The problem at this site on the sulfur carrier protein ThiS from Cytophagales is that small hydrophobic side chains, charged groups and exposed strand backbone lie close together. A binder has to cover the greasy parts without leaving the polar groups short of partners. All structures and outcomes here come from computation, and none has been measured experimentally.

The target sequence is: MTLFVNNEPLEAPQPPTLAATIELLALTPLRGLAVAVNDVVVARPDWPACQLREHDRLTIIRATQGG

The starting 94-residue minibinder is: SKKEFELDLKGLEFLKDEEIAKKIVEIADKSKSDEERYKEIVKYLKEKNLNYPEEPIKSLVNFLGKFSAKTRKAVIDLLKKMKPGPVKIEIINQ

This is the structural model for those sequences.
Amino acid sequence: MTLFVNNEPLEAPQPPTLAATIELLALTPLRGLAVAVNDVVVARPDWPACQLREHDRLTIIRATQGG
Amino acid sequence: SKKEFELDLKGLEFLKDEEIAKKIVEIADKSKSDEERYKEIVKYLKEKNLNYPEEPIKSLVNFLGKFSAKTRKAVIDLLKKMKPGPVKIEIINQ
């Protein structure tokens, strides 16, 4: 299935959860990641239960506050 | 990389207010340049009797300019959940 990550296409195996997609993108460490699906923010505890559908749009940023 | 940004969220606490955040996104979507976005955002904040610190707002304008209209709301909503203070942001691309 095709997803969009920050407007770039990504081919993901089915059935994809948001958690599985984050793992596929190799985004480690997970600290500071913030994710929205179709313009709706999904908190990290909800990633495993978040089911993705064809053409879902993911907005992913990493934000760090440590200064 | 132009995909990395620094924001001072102490200067941007007005984004916690949903009405203000929505208006900031509307201004960013309607404006044709970063200069216009900056001026219109400052004008709006003045009308609301809010502080409008120059450097935090210039950084916000530059950051929002990297996203399309559909994405700006989501990005603002992500920022609203962060603590006040300096933040370094990387946009994830693959």

The binder lays its fifth helix across the target's strands, while its second strand pairs with the backbone of target Arg62 and Thr64. Each step is compared with the parent, meaning the best design so far.

The first step puts histidine in place of Val75, a helix residue that grazes target Thr59, and glutamine in place of Glu90, which pairs backbone to backbone with target Arg62. The variant is predicted to bind worse. His75 packs against Thr59, Gln90 keeps the pairing, and binder Asn93 reaches target Glu8. With two swaps at once, the cause is still open.

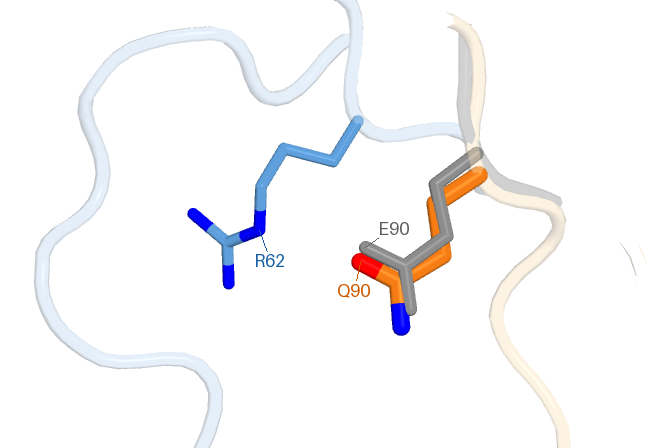
Glutamine in place of Glu90 beside target Arg62, with the old side chain gray, the new one orange and target residues blue. These views use one predicted model apiece and draw its polar contacts as dashes; the text follows the consensus of the predictions, so the two can differ.

Step two tests glutamine in place of Glu90, the strand partner of target Arg62, on its own. Predicted affinity is essentially unchanged, and the parent stays. The hydrogen bond survives, as one would expect of a main-chain interaction. The acid seems dispensable, which points to the histidine as the earlier problem.

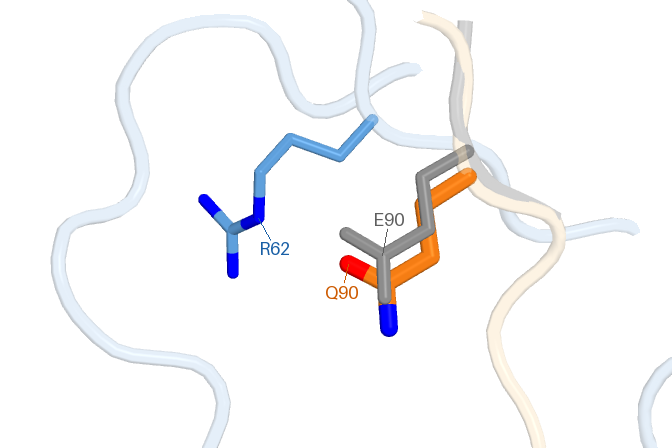
Glutamine in place of Glu90, shown with target Arg62.

Next come serine in place of Pro53, a loop residue with no steady target contact, and histidine in place of Val75, at the edge of target Thr59. Computed binding goes down. Ser53 stays clear of the target, while His75 again presses on Thr59. The bulkier, more polar ring may fit poorly there, although the serine could also contribute.

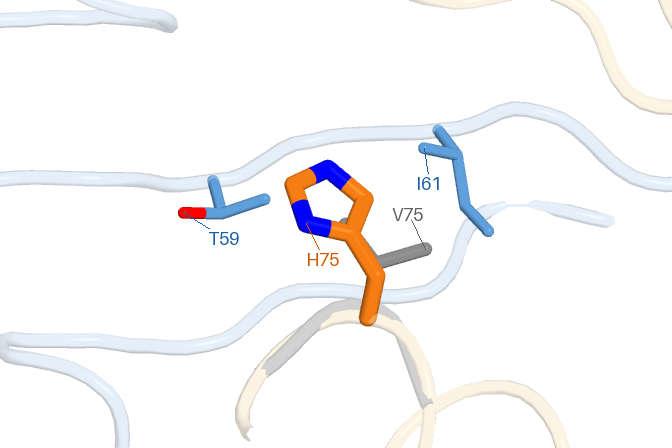
Histidine in place of Val75, with target Thr59 and Ile61.

Step four combines asparagine in place of Asp29, off the interface in the second helix, with histidine in place of Val75, which lightly touches target Thr59. This pair underperforms in silico. Asn29 makes no lasting contact, and His75 packs on Thr59 as before. The histidine is the common thread in the losses, so added contact is apparently not always useful contact.

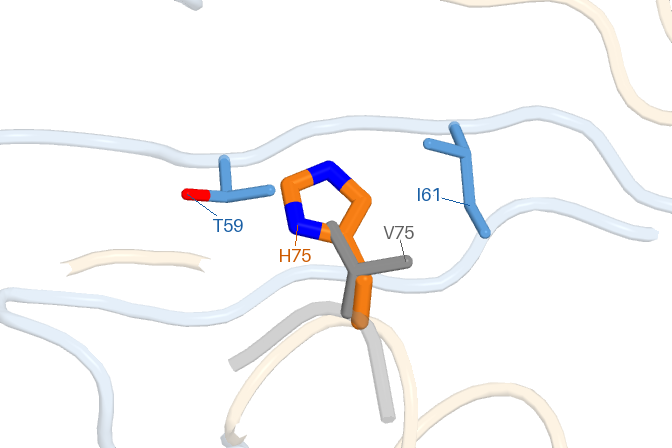
Target Thr59 and Ile61 beside histidine in place of Val75.

Step five uses phenylalanine in place of Tyr38, in the third helix and without steady target contact, plus glutamine in place of Glu90, opposite target Arg62. Predicted affinity rises, and both swaps enter the parent. Gln90 keeps its backbone bond, and Phe38 does not engage the target. Since glutamine alone was neutral, removing the tyrosine hydroxyl probably makes the difference, perhaps through the binder's internal packing. The contacts offer no explanation.

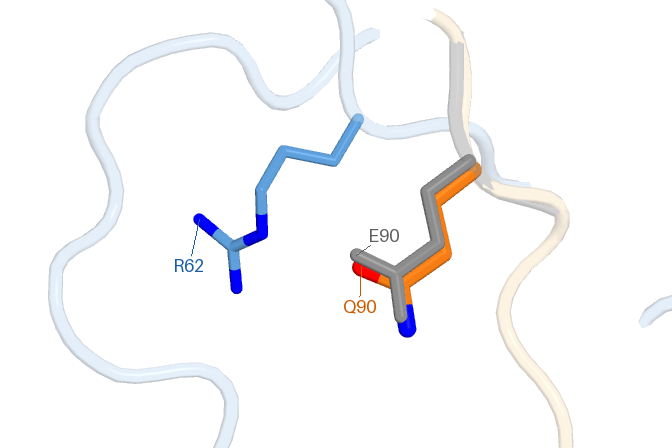
Glutamine in place of Glu90, opposite target Arg62.

Step six tries glutamate in place of Lys22, a second-helix residue away from the interface, and histidine in place of Val75, next to target Thr59. The design is predicted to bind far worse. Glu22 has no steady contact, but the pose shifts and His75 now rests on target Ile61. Binder Ala74, Leu78 and Lys81 lose target Asp39, Val35 and Val41 respectively, while Phe67, Lys70 and Met82 find new contacts. The ring may be unseating the helix, though the swaps are not separated here.

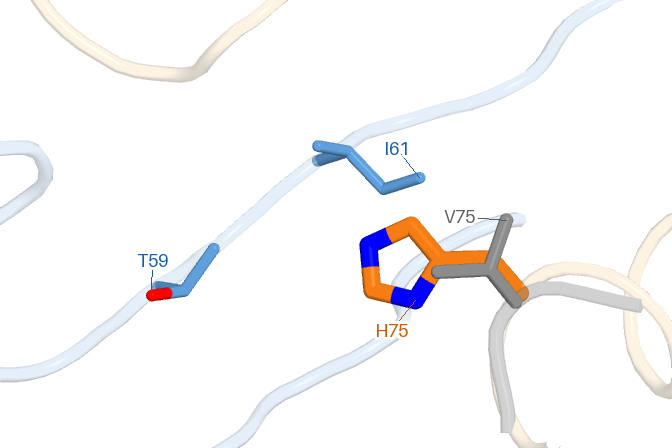
Histidine in place of Val75 near target Thr59 and Ile61, with the old binder laid onto the new pose.

In step seven, glutamate goes in place of Asp77, a fifth-helix residue that brushes target Val41. Computed binding holds about level, so the swap is not kept. The longer side chain only skims target Asp39 and Val41. Binder Lys70 gains a backbone hydrogen bond to target Arg57, Lys73 packs on target Asp39 and Ala74 on target Thr59, but binder Ile91 leaves target Asn6. These shifts may roughly cancel.

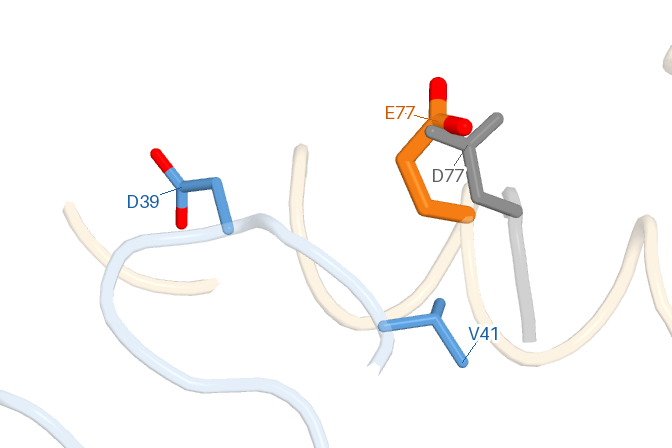
Glutamate in place of Asp77, with target Asp39 and Val41.

Step eight pairs asparagine in place of the noncontacting Asp29 with glutamate in place of Asp77, on the fringe of target Val41. The combination outperforms the parent in silico and replaces it. Glu77 remains peripheral, the Lys70 and Lys73 contacts reappear, and binder Ala74 adds a backbone hydrogen bond to target Asp39. Binder Ile91 loses target Asn6, and Ile92 loses its backbone pairing with target Ile60. As glutamate alone changed little, Asn29 seems to help in this setting, presumably indirectly, since it has no steady target contact.

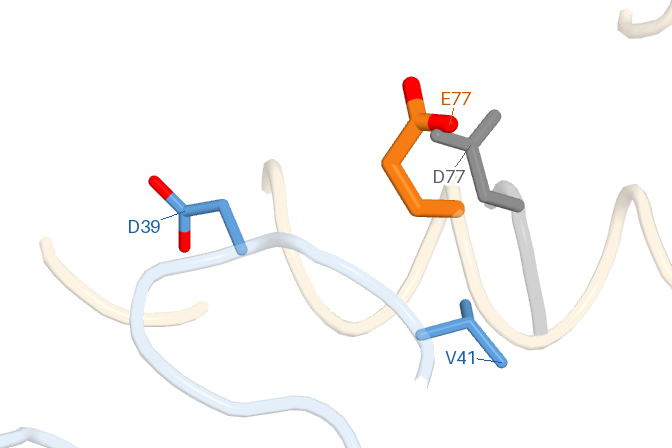
Target Asp39 and Val41 alongside glutamate in place of Asp77.

Step nine places lysine in place of Ile92. This residue, just past the binder's second strand, packs against target Leu27, Leu33, Ile60 and Ile61 and makes a backbone hydrogen bond to target Asn6. Predicted affinity falls sharply. Lys92 keeps Asn6, Leu27 and Ile60 and even restores the backbone pairing, but it loses Leu33 and Ile61 and brings its charge close to target Arg62. Poorer hydrophobic packing and repulsion between positive charges are the likely costs.

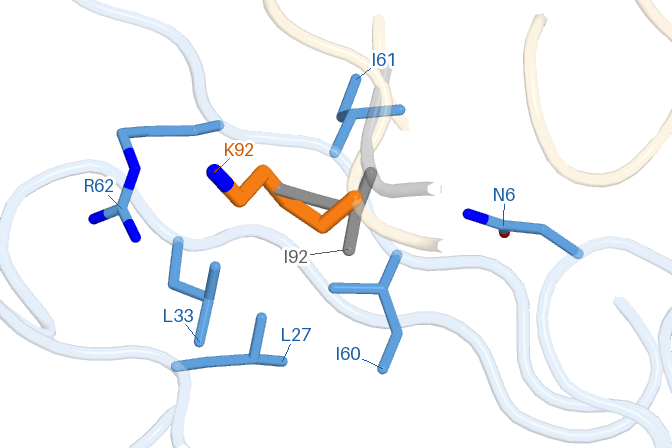
Lysine in place of Ile92, among target Asn6, Leu27, Leu33, Ile60, Ile61 and Arg62.

Step ten changes the fifth helix, with glutamate in place of Leu78 and leucine in place of Lys81. Leu78 covers target Ala34, Val35, Ala36, Val41, Thr59 and Ile61, and Lys81 leans on Val41. Computed binding goes down steeply. Glu78 touches only target Ala34 and Ala63, Leu81 has no steady contact, and the hydrogen bonds from binder Lys70 and Ala74 disappear. Burying a carboxylate on this largely nonpolar patch is probably costly, though the second swap may add to the loss.

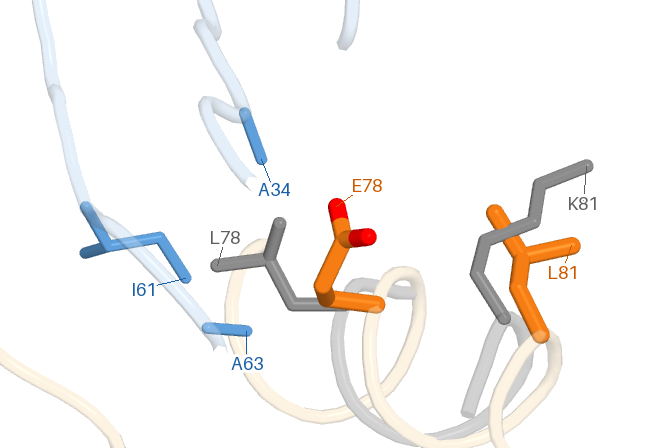
Glutamate in place of Leu78 and leucine in place of Lys81, with target Ala34, Ile61 and Ala63 and the old binder laid onto the new pose.

Step eleven has arginine in place of Lys70, which makes the backbone hydrogen bond to target Arg57, and glutamate in place of Leu78, the residue covering the nonpolar patch. The result underperforms in silico. Arg70 forms a salt bridge with target Asp39 but sits near the like-charged Arg57. Glu78 reaches only target Ala34, Ile61 and Ala63, and binder Lys73 and Ala74 let go of Asp39. The salt bridge may soften the loss, but it does not appear to replace the leucine's packing.

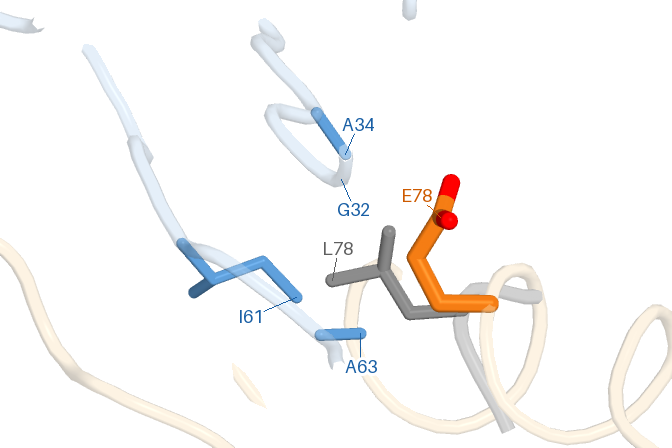
Glutamate in place of Leu78 near target Gly32, Ala34, Ile61 and Ala63, with the old binder laid onto the new pose.

Step twelve joins glutamate in place of Leu78, over the same patch, with phenylalanine in place of Lys83, a loop residue with a backbone hydrogen bond to target Gln65. It is predicted to bind much worse. The model gives no reliable arrangement of the complex, so new contacts cannot be assigned. Every variant with Glu78 has lost ground, which implicates the glutamate without clearing the phenylalanine.

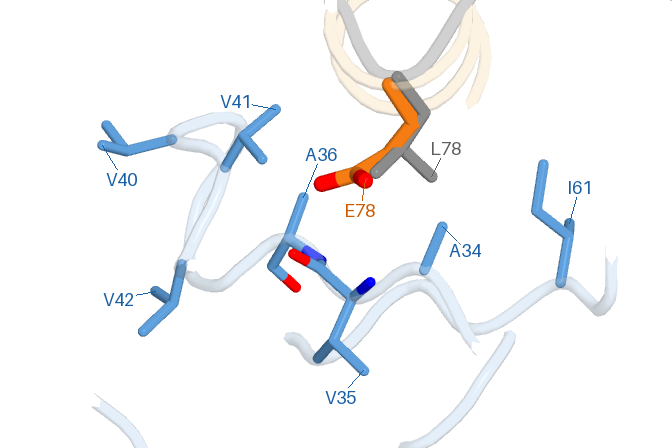
Glutamate in place of Leu78, with the variant laid onto the earlier design's pose near target Ala34, Val35, Ala36, Val41 and Ile61.

Step thirteen takes glutamate in place of Lys22 by itself, at a position with no steady target contact. Computed binding goes up, and this becomes the parent. Glu22 stays off the interface, yet binder Thr71 gains a hydrogen bond to target Asn7 and packing on target Thr59, and binder Ile92 recovers its pairing with target Ile60. How the charge reversal brings this about is unclear. It does suggest that histidine drove the loss in step six, although the parent was different then.

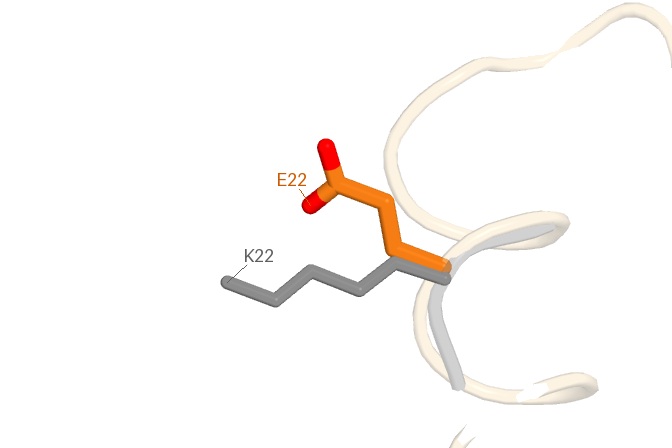
Glutamate in place of Lys22, with no target residue close enough to be drawn.

Step fourteen brings serine in place of Ile92, which nestles among target Leu27, Leu33, Ile60 and Ile61, and isoleucine in place of the terminal Gln94, which grazes target Leu25. Predicted affinity falls a long way. Ser92 retains only the backbone hydrogen bond to target Asn6. Ile94 packs on target Val5, Leu10 and Leu25, but binder Ser68 and Thr71 lose their bonds to target Asn7, and Lys70 its bond to target Arg57. As with lysine, the likeliest cost is the missing hydrophobic bulk at 92, though this pair does not isolate it.

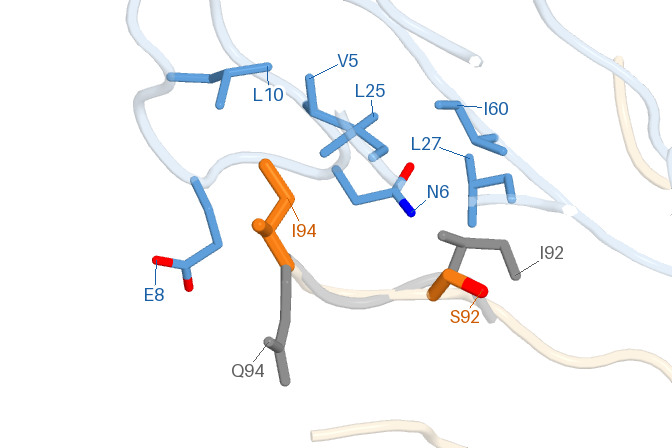
Serine in place of Ile92 and isoleucine in place of Gln94, with target Val5, Asn6, Leu10, Leu25, Leu27 and Ile60.

Step fifteen sets leucine in place of Glu77, which skims target Asp39 and Val41. The variant performs about the same in silico and is not carried forward. Leu77 packs on Asp39, while binder Ala74 loses its hydrogen bond to that residue. This rim position seems tolerant, with little to gain from a greasy side chain.

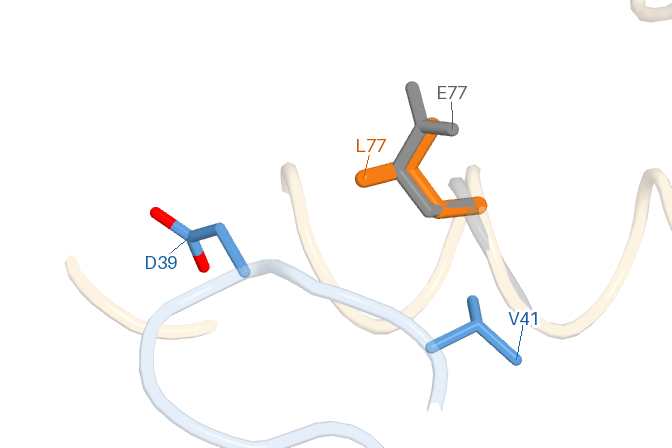
Leucine in place of Glu77, beside target Asp39 and Val41.

Step sixteen introduces phenylalanine in place of Lys73, a fifth-helix residue that packs against target Asp39. Computed binding drops heavily, and the parent stands. Phe73 finds no steady contact, and the hydrogen bond from binder Ala74 to Asp39 goes too. That bond was lost harmlessly in the previous step, so the likelier cause is trading a flexible, positive side chain for a rigid ring beside an acid.

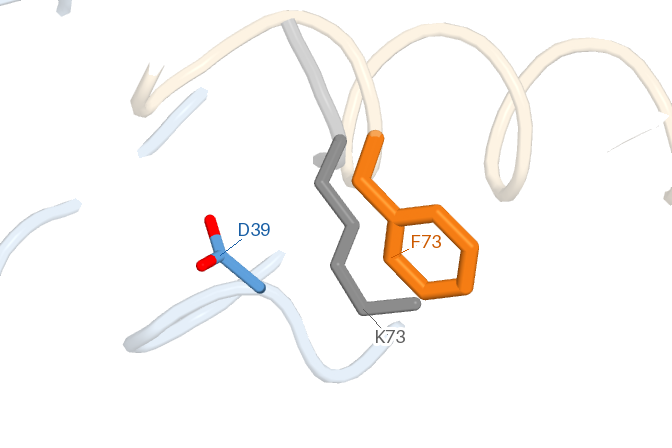
Phenylalanine in place of Lys73, with target Asp39.

The best design overall comes from step thirteen and is predicted to bind far better than the start, with a confidently modelled interface. It carries glutamate in place of Lys22, asparagine in place of Asp29, phenylalanine in place of Tyr38, glutamate in place of Asp77 and glutamine in place of Glu90.

Its sequence is: SKKEFELDLKGLEFLKDEEIAEKIVEIANKSKSDEERFKEIVKYLKEKNLNYPEEPIKSLVNFLGKFSAKTRKAVIELLKKMKPGPVKIQIINQ

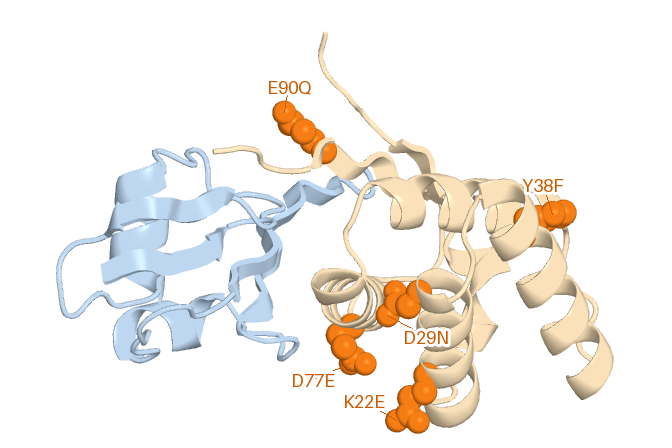
The whole final complex, with the target pale blue, the binder pale orange and side chains that differ from the start as orange spheres.

The predictions favor a binder with two aliphatic anchors: leucine at 78 over the target patch around Ala34, Val35, Val41 and Ile61, and isoleucine at 92 against target Leu27, Leu33 and Ile60. Between them, binder Lys88 and Gln90 pair with the target strand through their backbones. On the polar side, the models favor lysine at 73 beside target Asp39, and the best design has binder Ser68 and Thr71 bonding to target Asn7 and Lys70 to target Arg57.

Positions 77 and 90 tolerate the alternatives tried, and the computed gains involve swaps away from the interface, whose effects the contacts only partly explain. The predictions argue against charged or small polar residues at the anchors, histidine for valine at 75, and phenylalanine at 73.